Scientist: The target is a ferredoxin from a Halobacteriovoraceae bacterium: MQKEKRDVKQHLFICGNIKEQGECCGAKNSPQLVAELKKKLKENKLYQEIKVSRSSCLGPCSQGISAVHFPSNELFTHIKADDVDELYELLVNRMALNVDSEDS

The starting nanobody, numbered sequentially like the target, is: QVQLAETGGGLVQPGGARTLSCAASESVRRLLYAGWYRQAPGKPRELVAEINMVNKTDYGDSLKGRFTISRDNAANTVNLQMNNLAPEDTALYYCNAIRVFRYGEYDYWGQGTQVTVSS

The two are predicted to dock like this:
Amino acid sequence: MQKEKRDVKQHLFICGNIKEQGECCGAKNSPQLVAELKKKLKENKLYQEIKVSRSSCLGPCSQGISAVHFPSNELFTHIKADDVDELYELLVNRMALNVDSEDS
Amino acid sequence: QVQLAETGGGLVQPGGARTLSCAASESVRRLLYAGWYRQAPGKPRELVAEINMVNKTDYGDSLKGRFTISRDNAANTVNLQMNNLAPEDTALYYCNAIRVFRYGEYDYWGQGTQVTVSS
């Protein structure tokens, strides 16, 4: 096993879990949310620095779509499938903060 | 609301060089894209150069090598270095920026600065 630091500035993991019964984030259209965010990031050539991935259950499936953000280690809940622009704006604005600390 | 102000235009001799600067009313680090466009009389506006917030650049056809875009975070400007200027480079040069706000991407434009290459 080898260990390396990734050259990724942010990674958002969005729950895409699907259950036959009970609430799940996949049934709330989280896969489309992931796809739309990836598209926006790729179109603006940001995807190498900002990754968005579908994950299995992150715990709170009954509180809307859930996501975990790194490096902040924040848990987001109550995400709606149409929050694409809000999430995109958050990721982009946080990139400006990271650039401020590393720009030379 | 992002305000953009261009400086550095004027008259230049063929083969000469000139640097255009675009000052922004907010940090240039927050701009998703910043760039320069130009428009000669009777011609459509065309891309000269753009730079995104992670310093990936794009240039108009055949301008790479002569023209260089850069972002100066300390001066809070987006600069266009133009070398080996020719009469066909005569145009009104516009600064452009794209900012992401909660409800989408917004374009902003400066008023432009004239660059005239004498014959």
């Amino acid at each position: 096993m080898q260990k390396e630091k990734r050259d990724v500035k942010q990674h958002l993991f969005i729950c895409g879990n699907i259950k036959e019964q009970g609430e799940c984030c996949g049934a709330k259209n989280s896969p489309q949310l992931v796809a739309e965010l990836k598209k926006k990031l790729k179109e603006n050539k940001l995807y190498q620095e900002i990754k968005v991935s579908r994950s299995s259950c992150l715990g709170p499936c009954s509180q809307g779509i859930s996501a975990v953000h790194f490096p902040s280690n924040e848990l987001f809940t109550h995400i709606k499938a149409d929050d694409v622009d809000e999430l995109y704006e958050l990721l982009v604005n946080r990139m400006a903060l990271n650039v401020d600390s590393e720009d030379s | 609301q992002v305000q953009l102000a261009e400086t550095g235009g004027g008259l230049v001799q063929p083969g000469g060089a000139r640097t255009l600067s675009c000052a922004a009313s907010e940090s240039v680090r927050r701009l998703l894209y910043a760039g320069w466009y130009r428009q000669a009389p009777g011609k459509p506006r065309e891309l000269v150069a753009e730079i995104n917030m992670v310093n990936k650049t794009d240039y108009g056809d055949s301008l790479k090598g002569r023209f260089t875009i850069s972002r100066d975070n300390a001066a809070n400007t987006v600069n266009l270095q133009m070398n080996n200027l020719a009469p066909e480079d005569t145009a009104l040069y516009y600064c452009n920026a794209i900012r992401v706000f909660r409800y989408g991407e917004y374009d902003y434009w400066g008023q432009g600065t004239q660059v005239t290459v004498s014959s």

All structures and binding outcomes here are computed, and none has been measured.

Take phenylalanine 101 to leucine, arginine 102 to histidine and glutamate 105 to aspartate, all in the binder's CDR3. Which is predicted to bind more tightly, this mutant or the starting design, our reference?

Colleague: The reference is predicted to. Its Arg102 forms a salt bridge with target Glu86, Glu105 hydrogen-bonds to target Asn44, and Phe101 grazes target Glu89. The mutant cannot be placed reliably. Mostly neutral histidine and shorter aspartate may weaken those polar links, but their effects aren't separable.

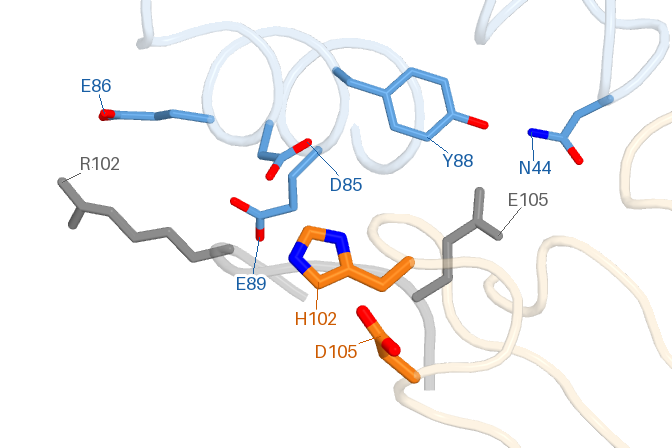
Arginine 102 to histidine and glutamate 105 to aspartate, overlaid on the reference pose near target Asn44 and Glu86, with old side chains gray, new ones orange and target residues blue. Only one of the repeated predictions is pictured each time, with dashes for its possible hydrogen bonds; the text counts only contacts that most of the models share.

Scientist: True or false: valine 100 to threonine costs some predicted binding.

Colleague: True, binding is predicted to drop. Val100 in CDR3 rests against target Tyr88, Glu89 and Val92, while the mutant's placement is uncertain. Threonine has a similar shape, so its hydroxyl probably suits this largely nonpolar contact poorly.

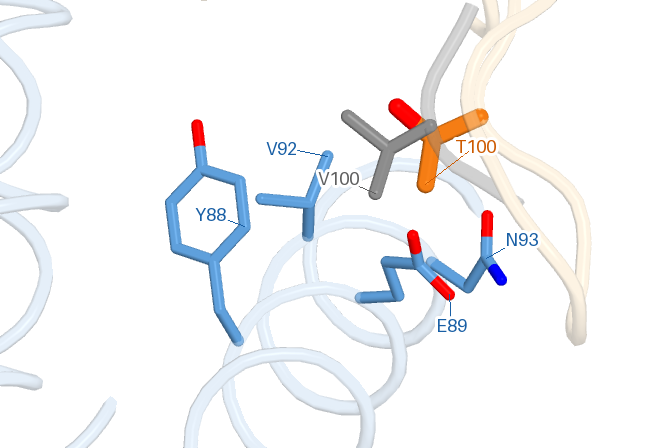
Valine 100 to threonine, with target Tyr88, Glu89, Val92 and Asn93.

Scientist: Would tyrosine 103 to arginine be expected to hurt how the binder sticks?

Colleague: No, it's predicted to help, actually, so this becomes the reference. Both side chains only brush target Asp85, and binder Leu32 loses contact with target Leu46, so the contacts don't explain the gain. A positive charge may suit this acidic stretch.

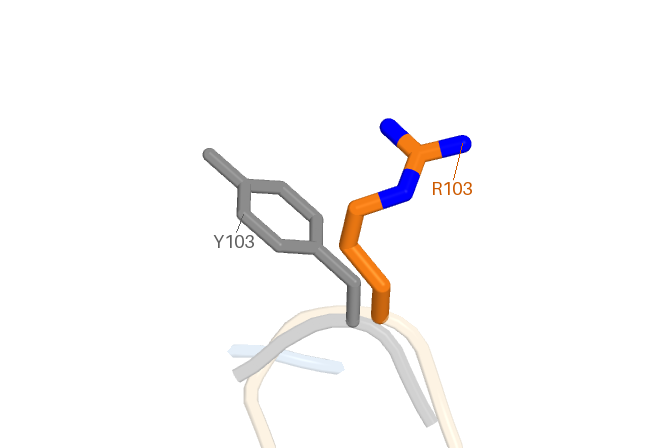
Tyrosine 103 to arginine, with no target residue close enough to draw.

Scientist: Compare arginine 30 to phenylalanine, valine 54 to alanine and glycine 104 to arginine, together, with the reference. Which is expected to bind more tightly?

Colleague: The mutant is predicted to, and all three carry forward. In CDR1, Phe30 settles against target Ala96, which arginine only skimmed, and binder Arg29 joins it. In CDR2, Ala54 keeps valine's contact with target Glu49 but not Leu46. Position 104 stays without a lasting contact, and binder Tyr33 loses a hydrogen bond to target Asn44. No single replacement can take the credit.

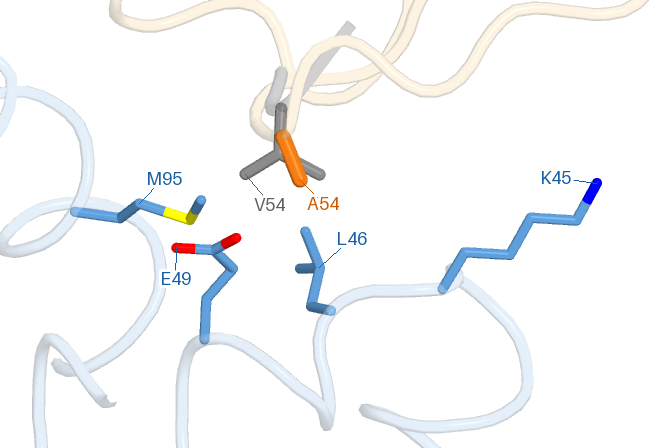
Valine 54 to alanine, with target Lys45, Leu46, Glu49 and Met95.

Scientist: True or false: tyrosine 33 to threonine, lysine 56 to serine and glutamate 105 to isoleucine weaken the modelled binding.

Colleague: True, the predicted loss is large. In the reference, Tyr33 lies against target Asn44, Lys56 against target Lys45, and Glu105 lightly meets target Asn44 and Tyr88. No dependable binding arrangement emerges for the mutant. The shorter side chains at 33 and 56 may fall short of the target.

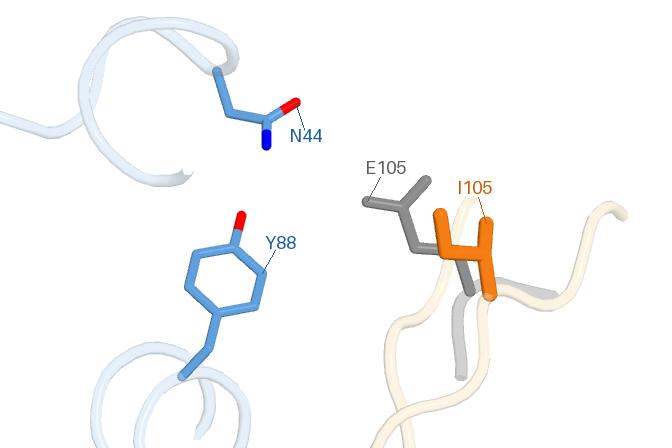
Glutamate 105 to isoleucine, overlaid on the reference pose beside target Asn44 and Tyr88.

Scientist: Would glutamate 105 to methionine alone hurt?

Colleague: Yes, it's predicted to hurt badly, leaving no trustworthy complex. Glu105's faint contacts with target Asn44 and Tyr88 don't explain so large an effect. Perhaps its charge and reach together help organize CDR3.

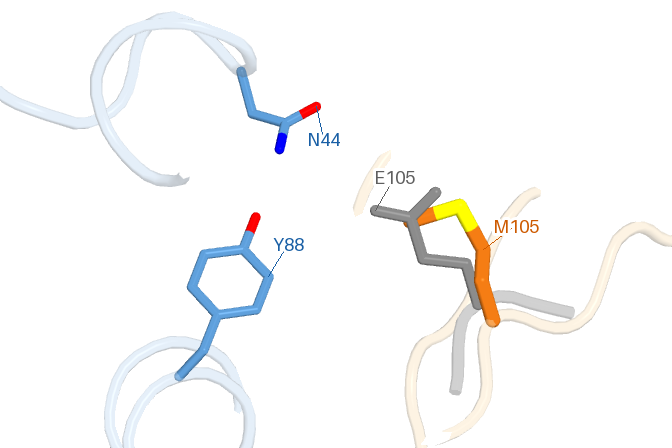
Glutamate 105 to methionine, overlaid on the reference pose beside target Asn44 and Tyr88.

Scientist: Which has the tighter predicted binding, the reference or a mutant with phenylalanine 30 to proline, leucine 32 to phenylalanine, tyrosine 33 to valine and arginine 103 to lysine?

Colleague: The reference, by a wide predicted margin. Its Phe30 covers target Ala96, while Leu32 and Tyr33 meet target Asn44. Arg103 now lies along target Asp85 and Glu86, with a salt bridge to Glu86 and a backbone hydrogen bond to target Glu89. The mutant's position is unresolved. Lysine keeps the charge and proline could distort CDR1, but the cause isn't isolated.

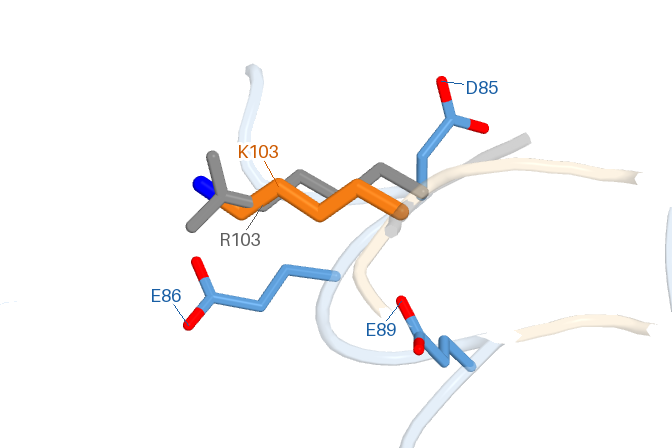
Arginine 103 to lysine, overlaid on the reference pose near target Asp85, Glu86 and Glu89.

Scientist: True or false: leucine 32 to tryptophan, tyrosine 33 to glutamine and phenylalanine 101 to tyrosine are expected to cost binding.

Colleague: True, much of the predicted binding goes, along with any clear placement. Leu32 and Tyr33 both lean on target Asn44, whereas Phe101 hardly reaches target Glu89. Crowding at 32 or losing the ring at 33 could be responsible.

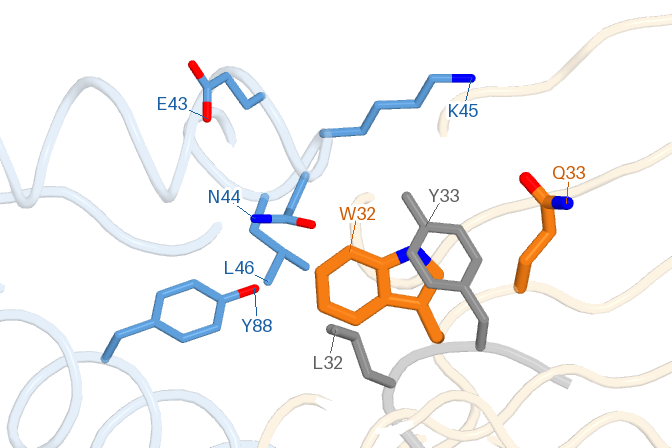
Leucine 32 to tryptophan and tyrosine 33 to glutamine, with target Asn44, Lys45, Leu46 and Tyr88.

Scientist: Would phenylalanine 30 to alanine hurt?

Colleague: Yes, it's expected to. Alanine only grazes target Ala96, where the ring sat firmly. Binder Arg29 also loses Ala96, and binder Arg99 loses its hydrogen bond to target Asn93. The ring seems to steady neighbouring contacts as well as making its own.

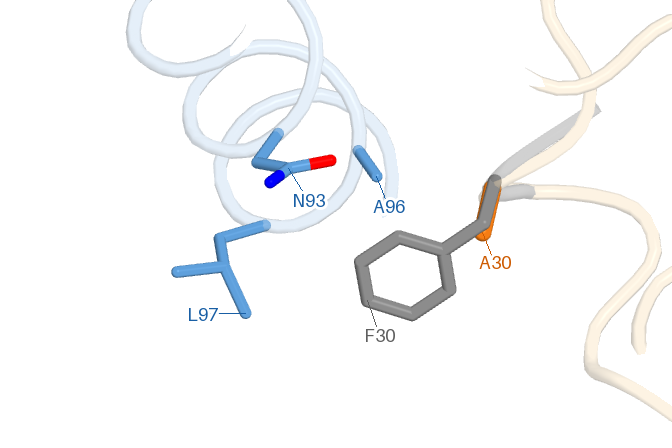
Phenylalanine 30 to alanine, with target Asn93, Ala96 and Leu97.

Scientist: Compare leucine 32 to tyrosine with the reference. Which is predicted to bind more tightly?

Colleague: The reference is predicted to, by far. Leu32 fits against target Asn44, and with tyrosine the complex becomes uncertain. This lone replacement suggests there is little room for a ring, consistent with the mutants containing phenylalanine or tryptophan here.

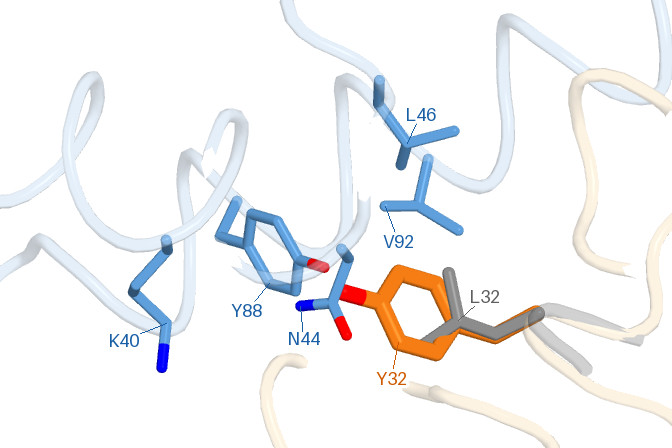
Leucine 32 to tyrosine, overlaid on the reference pose near target Asn44, Leu46, Tyr88 and Val92.

Scientist: True or false: methionine 53 to isoleucine weakens the computed binding.

Colleague: False; it gains predicted binding and becomes the reference. This CDR2 position keeps target Val92 and Met95 and trades Ala96 for Leu46, while binder Lys56 gains a salt bridge with target Glu49. The stiffer, branched side chain probably fits this hydrophobic patch more snugly.

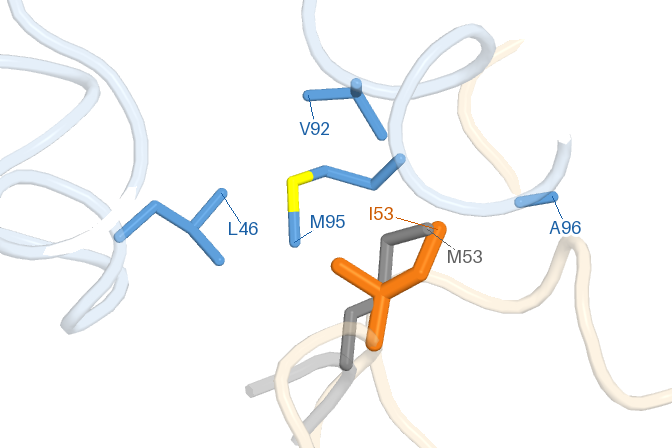
Methionine 53 to isoleucine, with target Leu46, Val92, Met95 and Ala96.

Scientist: With Ile53 in place, would leucine 32 to tyrosine hurt?

Colleague: Yes, the predicted damage is again severe. Leu32 now touches target Val92 as well as Asn44, and the tyrosine mutant finds no convincing fit. The space apparently remains too tight.

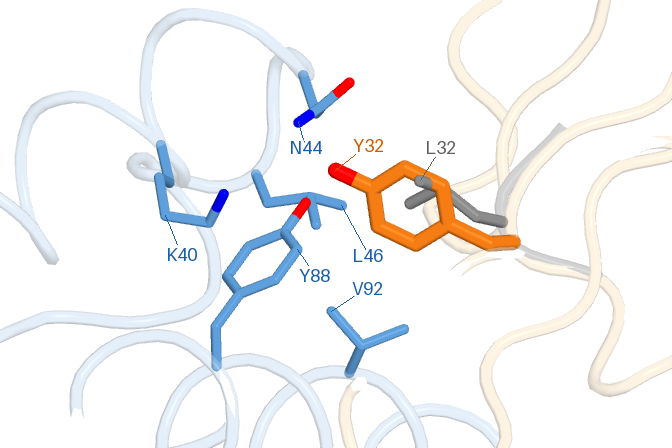
Leucine 32 to tyrosine, overlaid on the updated reference pose near target Asn44, Leu46, Tyr88 and Val92.

Scientist: Take leucine 32 to arginine, lysine 56 to arginine, aspartate 58 to threonine and glutamate 105 to aspartate. Is the mutant or the reference expected to bind more tightly?

Colleague: The reference is strongly favored in the predictions, which cannot settle where the mutant sits. Besides the Leu32 contacts, the reference has Lys56 hydrogen-bonded to target Gln48 and paired with Glu49. Asp58 skims target Lys45, and Glu105 skims Asn44 and Tyr88. A long, charged residue at 32 is a plausible culprit, though 105 is sensitive too.

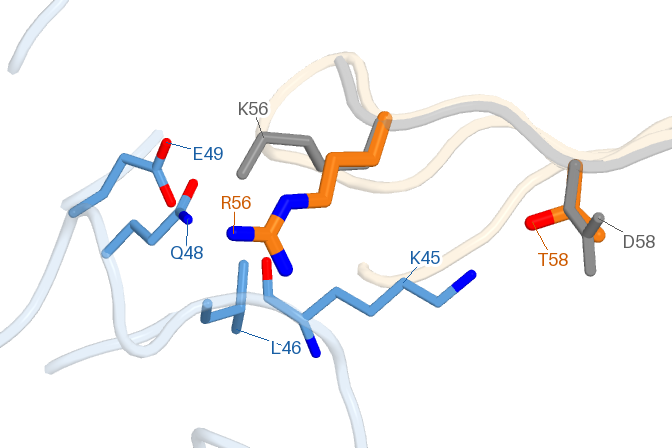
Lysine 56 to arginine and aspartate 58 to threonine, overlaid on the reference pose near target Lys45, Gln48 and Glu49.

Scientist: True or false: phenylalanine 101 to histidine is expected to cost binding.

Colleague: False; predicted binding is about the same, and the reference stays. Either ring only brushes target Glu89, so this side chain probably contributes little directly.

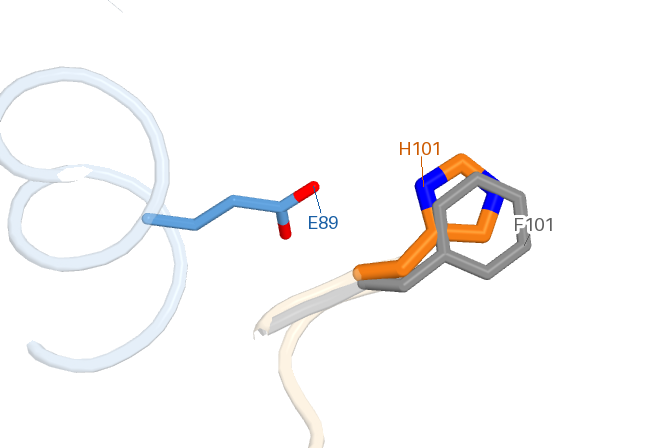
Phenylalanine 101 to histidine, beside target Glu89.

Scientist: Would phenylalanine 30 to tryptophan, alanine 54 to histidine and arginine 102 to asparagine hurt?

Colleague: Yes, they're predicted to hurt greatly. In the reference, Phe30 meets target Ala96, Ala54 meets target Glu49, and the Arg102 backbone hydrogen-bonds to target Glu89. The mutant has no reliable placement. Added bulk at 30 or 54 may crowd the interface, though neither is tested alone.

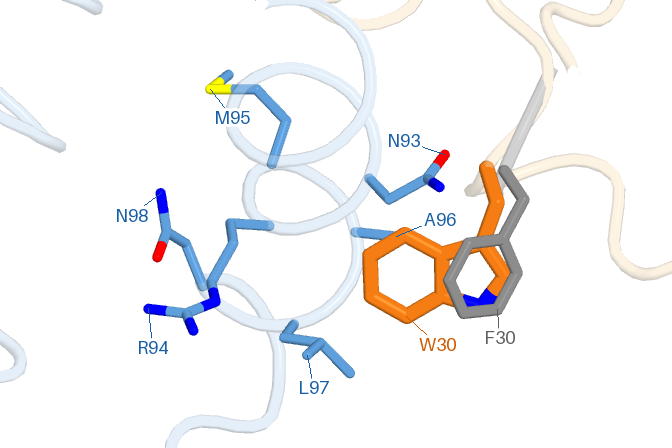
Phenylalanine 30 to tryptophan, overlaid on the reference pose near target Asn93, Met95, Ala96 and Leu97.

Scientist: Compare the reference with tyrosine 33 to tryptophan, arginine 102 to serine, tyrosine 106 to histidine and aspartate 107 to threonine. Which is predicted to bind more tightly?

Colleague: The mutant is predicted to, making it the reference. Tyr33 touched target Asn44 and hydrogen-bonded to its backbone; Trp33 also touches and hydrogen-bonds to Asn44, and extends to target Lys45. Ser102 keeps the backbone bond to target Glu89, which needs no particular side chain. Positions 106 and 107 make no sustained target contact before or after. The broader ring may explain the gain, but it isn't isolated.

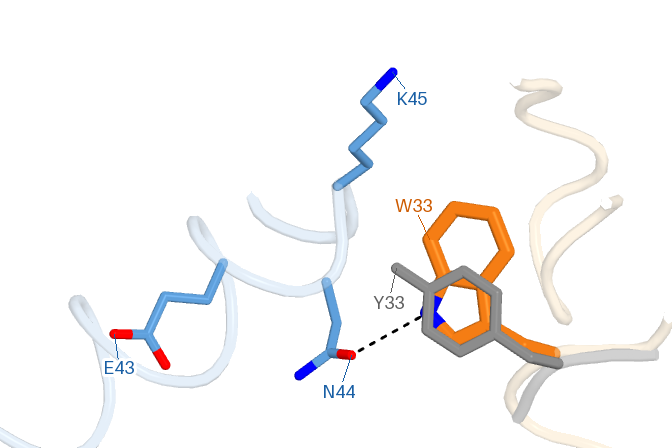
Tyrosine 33 to tryptophan, with target Glu43, Asn44 and Lys45.

Scientist: True or false: lysine 56 to arginine alone weakens the modelled binding.

Colleague: False; binding is predicted to hold about level, so Lys56 stays. Arginine keeps the contact with target Lys45 and the salt bridge with Glu49, but touches Gln48 without the hydrogen bond. Binder Asp58 gains packing against target Lys45. Either long, positive side chain seems to serve.

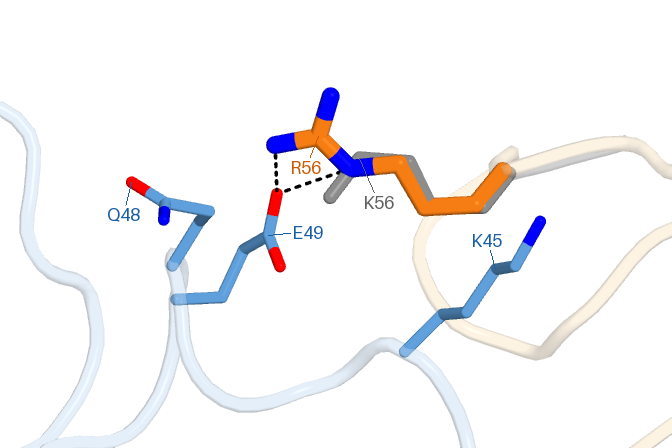
Lysine 56 to arginine, with target Lys45, Gln48 and Glu49.

Scientist: Which design comes out best overall?

Colleague: The mutant that introduces Trp33, Ser102, His106 and Thr107, keeping the earlier Phe30, Ile53, Ala54, Arg103 and Arg104. It is predicted to bind far better than the start, with a confidently modelled interface: QVQLAETGGGLVQPGGARTLSCAASESVRFLLWAGWYRQAPGKPRELVAEINIANKTDYGDSLKGRFTISRDNAANTVNLQMNNLAPEDTALYYCNAIRVFSRREHTYWGQGTQVTVSS

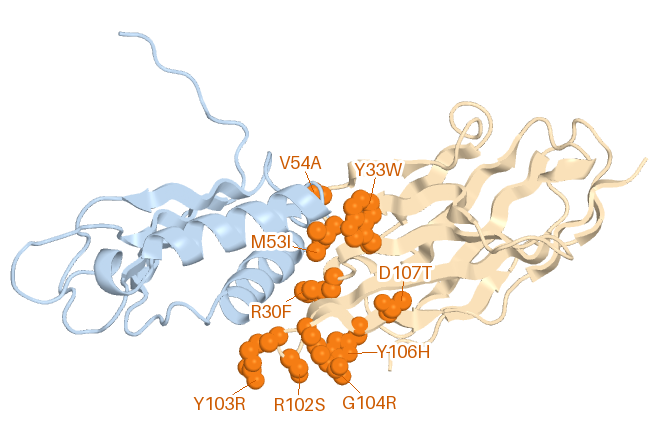
The final complex, with the target pale blue, the binder pale orange and side chains that differ from the start as orange spheres.

Scientist: What does this target want from a binder?

Colleague: The predictions favor well-fitted nonpolar side chains: isoleucine at 53 against target Leu46, Val92 and Met95, leucine at 32 against Asn44 and Val92, phenylalanine at 30 over Ala96, and valine at 100 beside Glu89. A large aromatic at 33 appears to suit target Asn44 and Lys45.

Around these, they favor complementary charges: lysine or arginine at 56 for target Glu49, and arginine at 103 near Asp85 and Glu86. The best design also pairs Asp58 with target Lys45 and hydrogen-bonds Asn52 to the backbone of target Asn44 and Lys45, Arg99 to target Asn93, and its CDR3 backbone to target Glu89.

They argue against a ring at 32, shrinking 30 to alanine, a hydroxyl at 100, and replacing Glu105, however light its contacts look.